# Reading a nanobody interface on a lipoyl-binding domain

Our target is a lipoyl-binding domain-containing protein from Mycoplasmatota, and the sequence here may be just one domain of it.

Target sequence: MKLYKINVNGKSYEVEVESIEEIESKPVLKKQEPKEESKTNVLAPMQGKITTLNVKVGTTVKKGDVLMVLEAMKLENDILCPVDGYVRQLLIKENDQVEINQLMLVIG

Our binder is a nanobody, numbered sequentially along its chain rather than by an antibody scheme.

Starting design: QVQLQESGGGLVQAGGSLRLSCAASGNSISGWLVGWYRQAPGKEREFVAGIKGGRTAYADSVKGRFTISRDNAKNTVYLQMNSLKPEDTAVYYCAALDFAGYSLYWGQGTQVTVSS

Predicted structure:
Amino acid sequence: MKLYKINVNGKSYEVEVESIEEIESKPVLKKQEPKEESKTNVLAPMQGKITTLNVKVGTTVKKGDVLMVLEAMKLENDILCPVDGYVRQLLIKENDQVEINQLMLVIG
Amino acid sequence: QVQLQESGGGLVQAGGSLRLSCAASGNSISGWLVGWYRQAPGKEREFVAGIKGGRTAYADSVKGRFTISRDNAKNTVYLQMNSLKPEDTAVYYCAALDFAGYSLYWGQGTQVTVSS
Repeated sequence: MKLYKINVNGKSYEVEVESIEEIESKPVLKKQEPKEESKTNVLAPMQGKITTLNVKVGTTVKKGDVLMVLEAMKLENDILCPVDGYVRQLLIKENDQVEINQLMLVIG
Repeated sequence: QVQLQESGGGLVQAGGSLRLSCAASGNSISGWLVGWYRQAPGKEREFVAGIKGGRTAYADSVKGRFTISRDNAKNTVYLQMNSLKPEDTAVYYCAALDFAGYSLYWGQGTQVTVSS
């Protein structure tokens, strides 16, 4: 129902119908491509203590960045960022104890 | 997927020695965090020793008596247990953690019994 509108150099024309050439290939209406929420949960891979936290909400991160250090089996282990993105949520802080599968942060 | 198989448990007199092996199959565990836990009847599972790369750590109760080591060519981690005490009696479990894949694997356990 909406008119097709073309602006050229700031001028707009209201043209009824005429000869805007319309190619017969109707786009097959793809399912509206869903806005895929590109978010990745970072869970604790085992119980331990967060000894260092290198990020905060809003930090831009790249795959491979060290997000934090988890002490597990009495050894310090880097927790690497699995994807590029942004820290959207941060649910732990330095010196927290975490359990296996506890959500630690979300990257979006 | 990774499967872990412990072996080397058994009955031994106090003061004796055993060597436990944790053999991994299905994928290499080189570079992974690997460790030993133990659970005595009626007690919670407790940490014994861990290894990652060239670093090792031990529970205080076993320092100086137990040594963890790794042979990457055999995809196997060992726990050498010397000067065994009755208090060391437990089921010993191997655990391996792949940080890149966010996966923790456990073996089925091997019984160690230390008699007086």

The site combines two main stretches of the target, Leu43 to Met46 and Ala72 to Ile79, with nearby Ile100. The nanobody meets these strands and loops with its three binding loops, CDR1 to CDR3, and its framework residues Tyr37 and Phe47.

Every structure and binding effect here comes from computation, not measurement. We compare each mutant with the reference, the best design so far, beginning with the starting design.

## 1. L97Y

We begin in CDR3, where Leu97 rests against the target's Pro45 and Met46. Replacing it with tyrosine is predicted to impair binding. Tyr97 keeps Met46 and reaches target Met73 but leaves Pro45, while binder Leu104 loses target Ile100. The larger ring probably fits this spot less well.

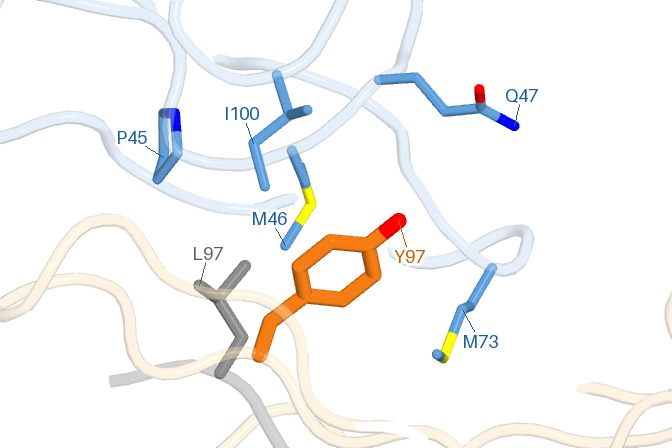
L97Y near target Pro45, Met46 and Met73, with the old side chain gray, the new one orange and target residues blue. Here and below, any dashes link polar atoms that lie close in one sampled model; only those that persist from model to model count as bonds in the text.

## 2. G54D

Gly54, in CDR2, has no stable contact with the target. With aspartate here, predicted affinity rises, and this mutant becomes the reference. Asp54 makes no stable contact either, so the interface offers no direct explanation.

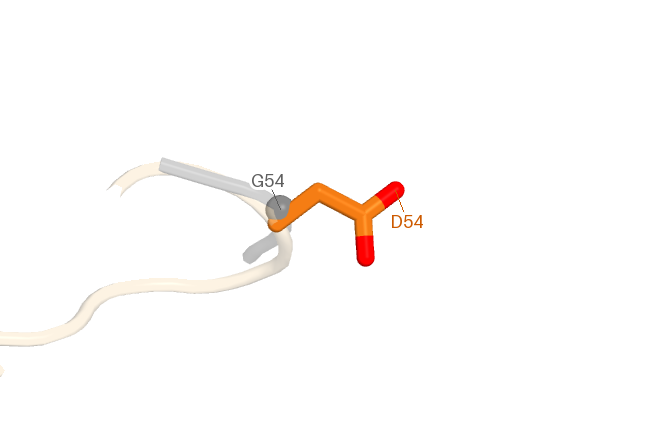
G54D, with no target residue close enough to draw.

## 3. Y58W

Binder Tyr58 forms a backbone hydrogen bond with target Lys74. Tryptophan is predicted to be tolerated, without a gain, so we keep tyrosine. Trp58 only brushes Lys74, which suggests that the extra ring surface finds little use.

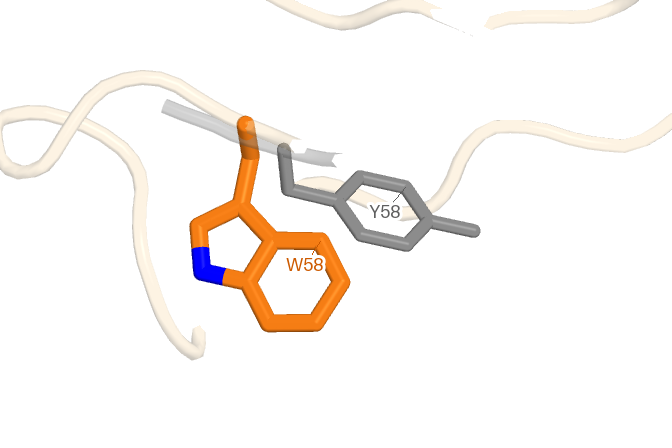
Y58W, with no target residue within drawing range.

## 4. L104P

Back in CDR3, Leu104 lies against the target's Met46 and Ile100. Proline is predicted to be severely damaging. Pro104 keeps only Ile100, and the binder shifts: its Tyr102 leaves target Leu43, and its Asp60 gains a salt bridge with target Lys74. Proline's short reach and constrained backbone may both contribute to the loss.

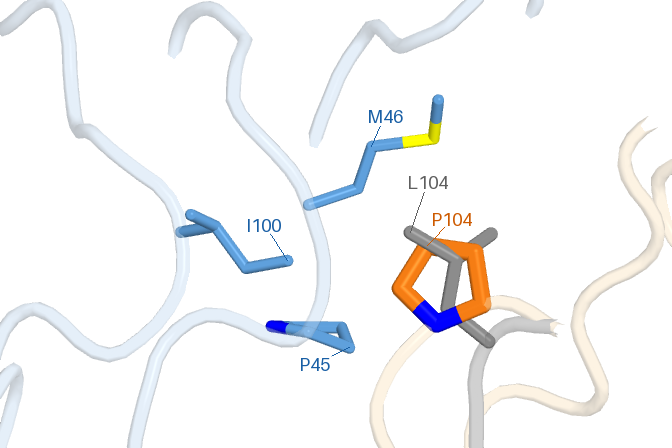
L104P near target Pro45, Met46 and Ile100, with the old binder superimposed on the new pose.

## 5. F99L

Phe99, also in CDR3, touches the target's Pro45, Asn77 and Ile79. The leucine mutant outperforms the reference in silico and takes its place. Of those partners, Leu99 keeps just Pro45, so a smaller footprint can come out ahead. Perhaps the aromatic ring is awkward to accommodate here.

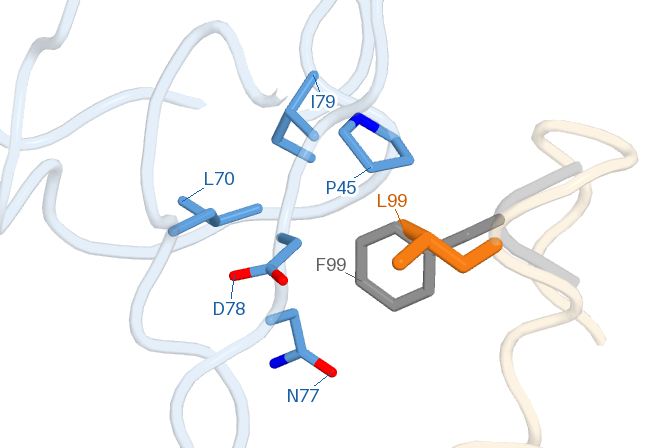
F99L beside target Pro45, Asn77 and Ile79.

## 6. G101A

Gly101 sits in CDR3 without a lasting target contact. Alanine leaves predicted affinity about level, and the reference stands. The added methyl group finds no partner on the target.

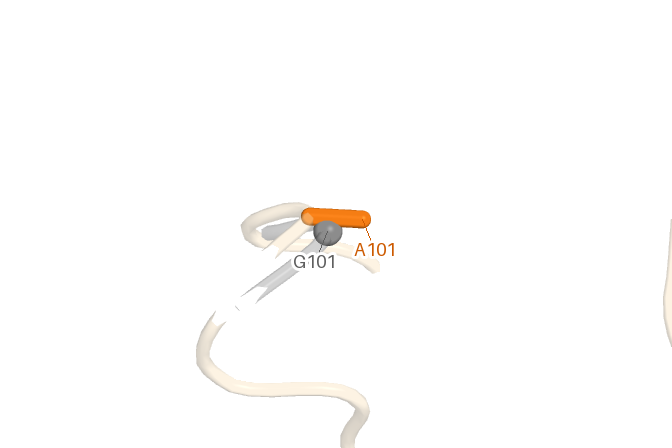
G101A, with no target residue near enough to show.

## 7. L104I

Now we exchange binder Leu104, against target Met46 and Ile100, for its isomer. Isoleucine underperforms in silico. It holds Met46 but loses Ile100. Since the two side chains are equally large and similarly hydrophobic, the likely issue is shape: isoleucine branches closer to the backbone.

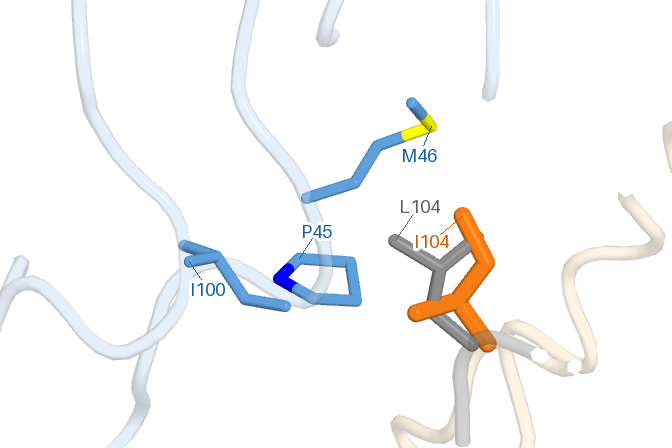
L104I near target Pro45, Met46 and Ile100.

## 8. V34I

Val34, in CDR1, only grazes target Met73. Isoleucine is predicted to be neutral, and valine stays. The contact remains marginal, so the additional carbon apparently adds no useful packing.

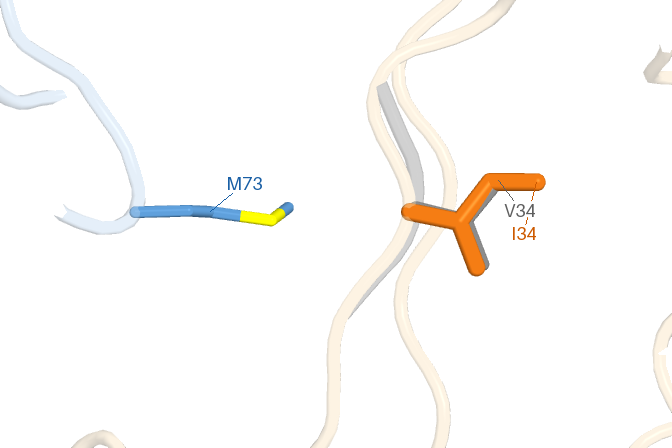
V34I beside target Met73.

## 9. G53R and A100G

Here we have two replacements, at Gly53 in CDR2 and Ala100 in CDR3, neither of which steadily touches the target. Together they leave predicted binding essentially unchanged, and neither is retained. Both new residues also lack stable contacts, though the pair alone cannot tell us what each does.

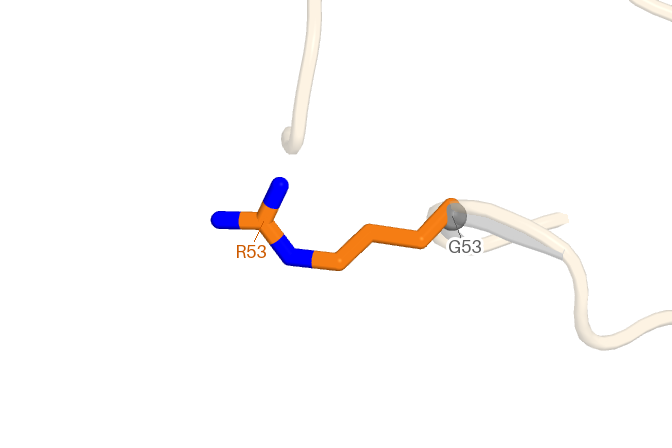
G53R from the double mutant, with no target residue close enough to draw.

## 10. G53R

Next, binder Gly53, which has no regular target partner, becomes arginine on its own. The replacement is predicted to be tolerated, and the reference stays. Arg53 finds no partner, while binder Arg55 loses its hydrogen bond to the backbone of target Glu76. That bond seems dispensable.

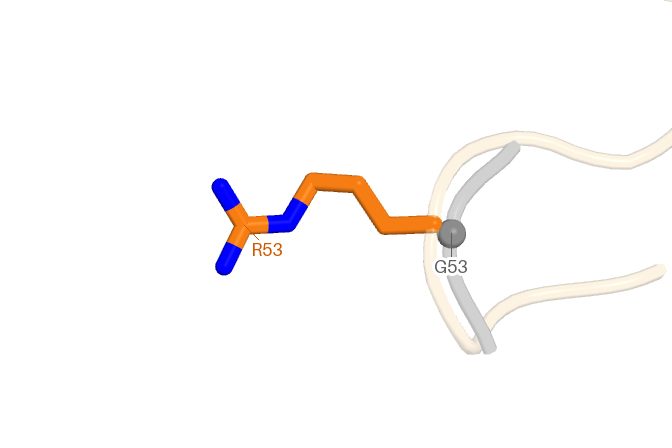
G53R alone, with no target residue within drawing range.

## 11. L99G

What happens if we remove the side chain of binder Leu99, which rests on target Pro45? Predicted affinity holds about steady, and we keep leucine.

The interface does rearrange, however. Gly99 merely skims the target's Asp78 and Leu80, binder Ala100 forms a backbone-to-backbone hydrogen bond with Leu80, and binder Leu33 and Leu97 reach target Asn77. Meanwhile, binder Arg55, Tyr102 and Leu104 each lose a contact. These gains and losses may roughly cancel.

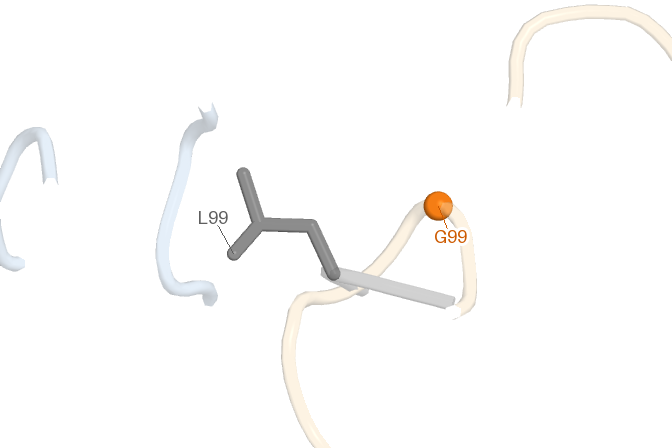
L99G, with the old binder superimposed on the new pose and no target residue close enough to draw.

## 12. L97D

We return to binder Leu97, against target Pro45 and Met46, and introduce aspartate. Predicted affinity falls sharply. Asp97 touches only Met46, and binder Lys52 loses its hydrogen bond to target Asn77. A charge is probably costly on this nonpolar patch. Notice that tyrosine and aspartate, different as they are, both give up Pro45.

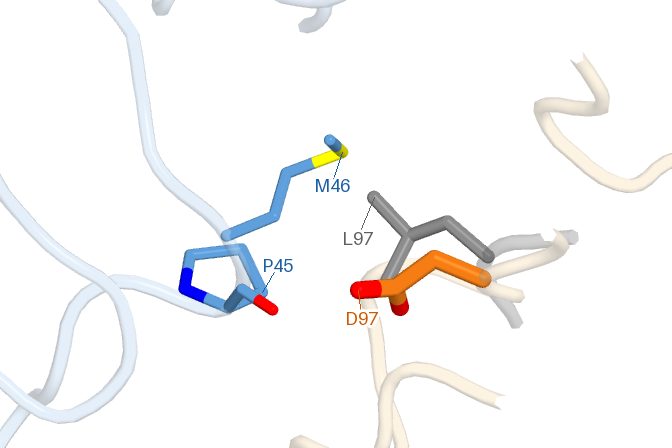
L97D beside target Pro45 and Met46.

## 13. T56M

Thr56, in CDR2, makes only glancing contact with target Leu75. Methionine has no clear predicted effect and is not carried forward. Despite its length, it too just brushes Leu75, suggesting a position at the rim of the interface.

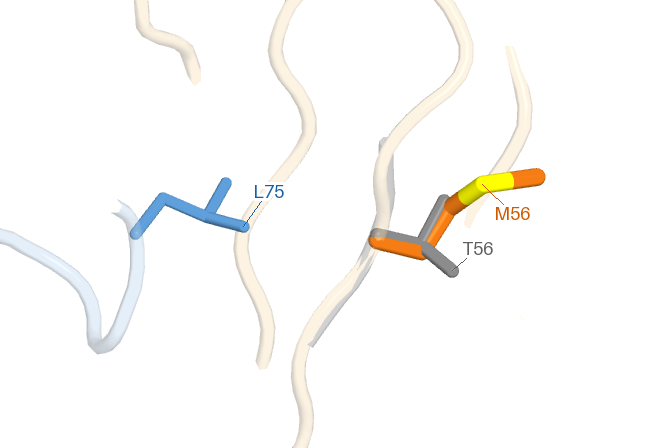
T56M near target Leu75.

## 14. L33Y

Leu33, in CDR1, nestles against the target's Ala72, Met73 and Leu75. Tyrosine is predicted to impair binding severely. The mutant cannot be placed on the target with confidence, so we have no reliable new contacts to read. Plausibly, this hydrophobic patch cannot accommodate a long ring with a polar tip.

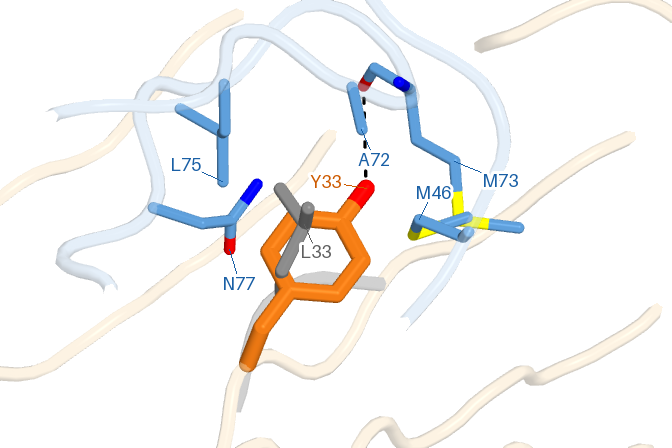
L33Y with target Ala72, Met73 and Leu75.

## 15. G35W

Nearby, binder Gly35 lightly touches target Met73. The tryptophan mutant underperforms by a wide margin in silico, and again no trustworthy binding arrangement emerges. Glycine may leave room for Met73 that the bulky indole would fill.

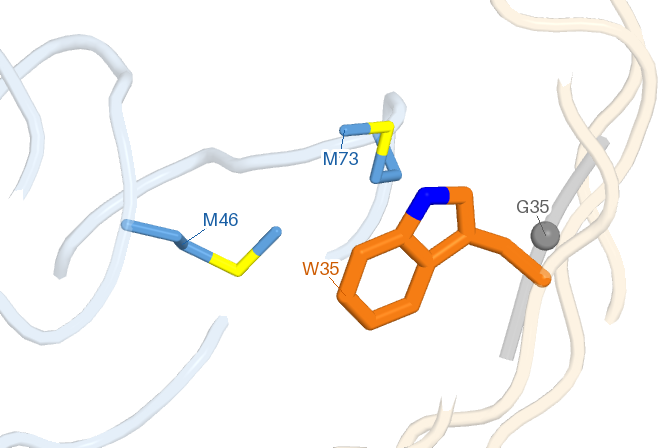
G35W with target Met46 and Met73.

## 16. L104F

This time binder Leu104, on target Met46 and Ile100, becomes phenylalanine. The replacement is predicted to be tolerated, with no advantage, so leucine remains. Phe104 preserves both contacts, and binder Tyr102 gains a hydrogen bond to the backbone of target Leu43. There appears to be room for a ring here.

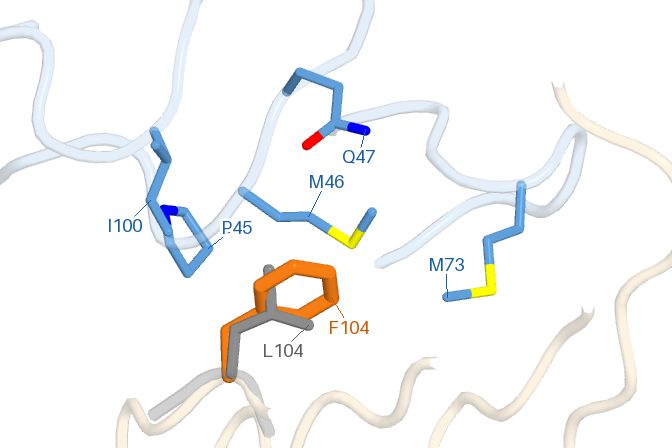
L104F near target Pro45, Met46 and Ile100.

## 17. W32M and G101A

This mutant changes Trp32 in CDR1 and Gly101 in CDR3, neither in steady contact with the target. The combination is predicted to be advantageous and becomes the reference.

Neither new residue gains a stable contact. Elsewhere, binder Tyr102 hydrogen-bonds to the backbone of target Leu43, binder Arg55 releases target Glu76, and binder Leu104 leaves target Ile100. These shifts do not clearly explain the gain. G101A alone was neutral, which points to W32M or to the two acting together.

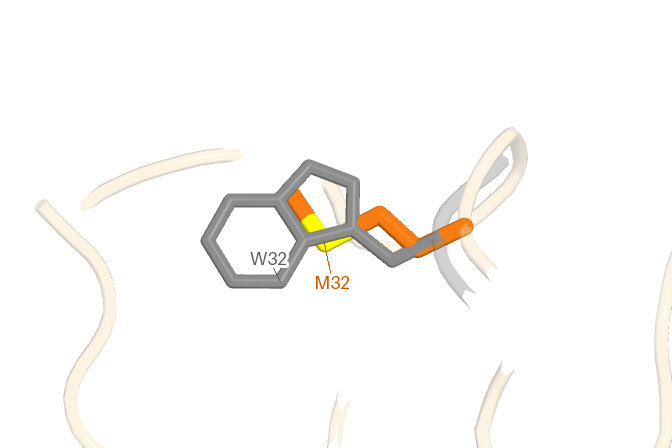
W32M from the double mutant, with no target residue near enough to show.

## 18. L104M

In this reference, binder Leu104 contacts only target Met46. Methionine is predicted to be strongly damaging. It still touches Met46, so the contacts leave the drop unexplained. One possibility is that this position prefers a side chain that forks at its second carbon, as leucine and phenylalanine do and methionine, isoleucine and proline do not.

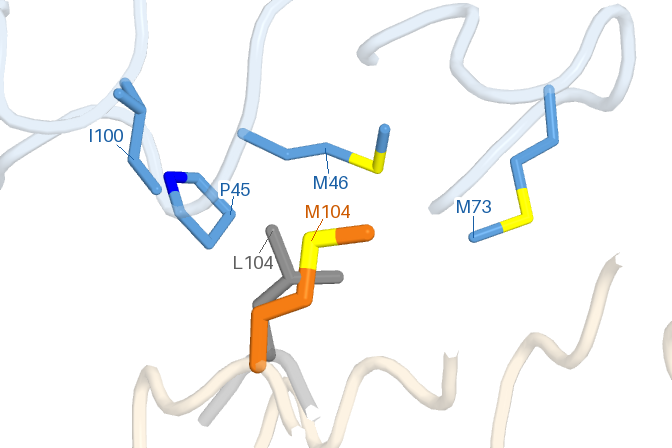
L104M near target Pro45, Met46 and Ile100.

## 19. V34T

Binder Val34, at the fringe of target Met73, becomes the similarly shaped but polar threonine. Predicted affinity hardly moves, and valine stays. Thr34 still only grazes Met73. Binder Leu104 regains target Ile100, while binder Lys63 approaches target Lys74, bringing two positive charges together. As with isoleucine, the position seems to matter little.

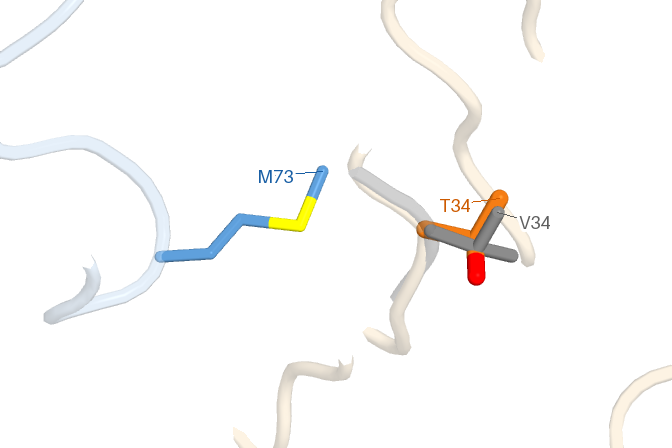
V34T beside target Met73.

## What this target wants from a binder

The best design overall is mutant 17, carrying W32M, G54D, F99L and G101A. It is predicted to bind far better than the starting design, and its interface is modelled with confidence.

Final design: QVQLQESGGGLVQAGGSLRLSCAASGNSISGMLVGWYRQAPGKEREFVAGIKGDRTAYADSVKGRFTISRDNAKNTVYLQMNSLKPEDTAVYYCAALDLAAYSLYWGQGTQVTVSS

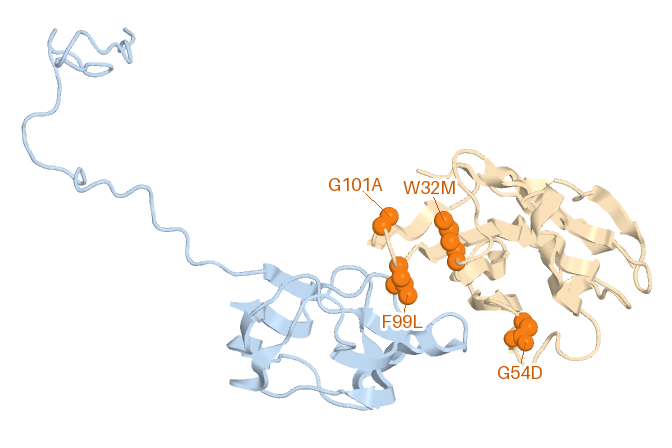
The final complex, with the target pale blue, the binder pale orange and side chains that differ from the start as orange spheres.

The predictions favor well-fitted hydrophobic side chains on two neighboring patches. On one, binder Leu33 covers target Ala72, Met73 and Leu75, supported by binder Tyr37 and Phe47 on Met73 and binder Ala57 on Leu75. On the other, binder Leu97 covers target Pro45 and Met46, with binder Leu104 also on Met46 and binder Leu99 and Tyr102 on Pro45. Leucine is the preferred choice among those tried at 33 and 97. Position 104 accepts leucine or phenylalanine, while 99 does better with leucine than phenylalanine and even tolerates glycine.

Polar contacts surround this core. Binder Lys52 hydrogen-bonds to target Asn77 and the backbone of Glu76, and binder Tyr102 to the backbone of target Leu43. Target Lys74 has a backbone hydrogen bond with binder Tyr58 and a salt bridge with binder Asp60. Lys52, Asp60 and Tyr102 are never varied, so their importance is inferred from the structure alone.

The predictions disfavor tyrosine at binder positions 33 and 97, tryptophan at 35, aspartate at 97, and proline, isoleucine or methionine at 104. The replacements tried at 34, 53, 56 and 58 make little difference. They also favor Asp54 and the pairing of Met32 with Ala101, none of which steadily touches the target, so once the core fits, the loop positions around it deserve attention too.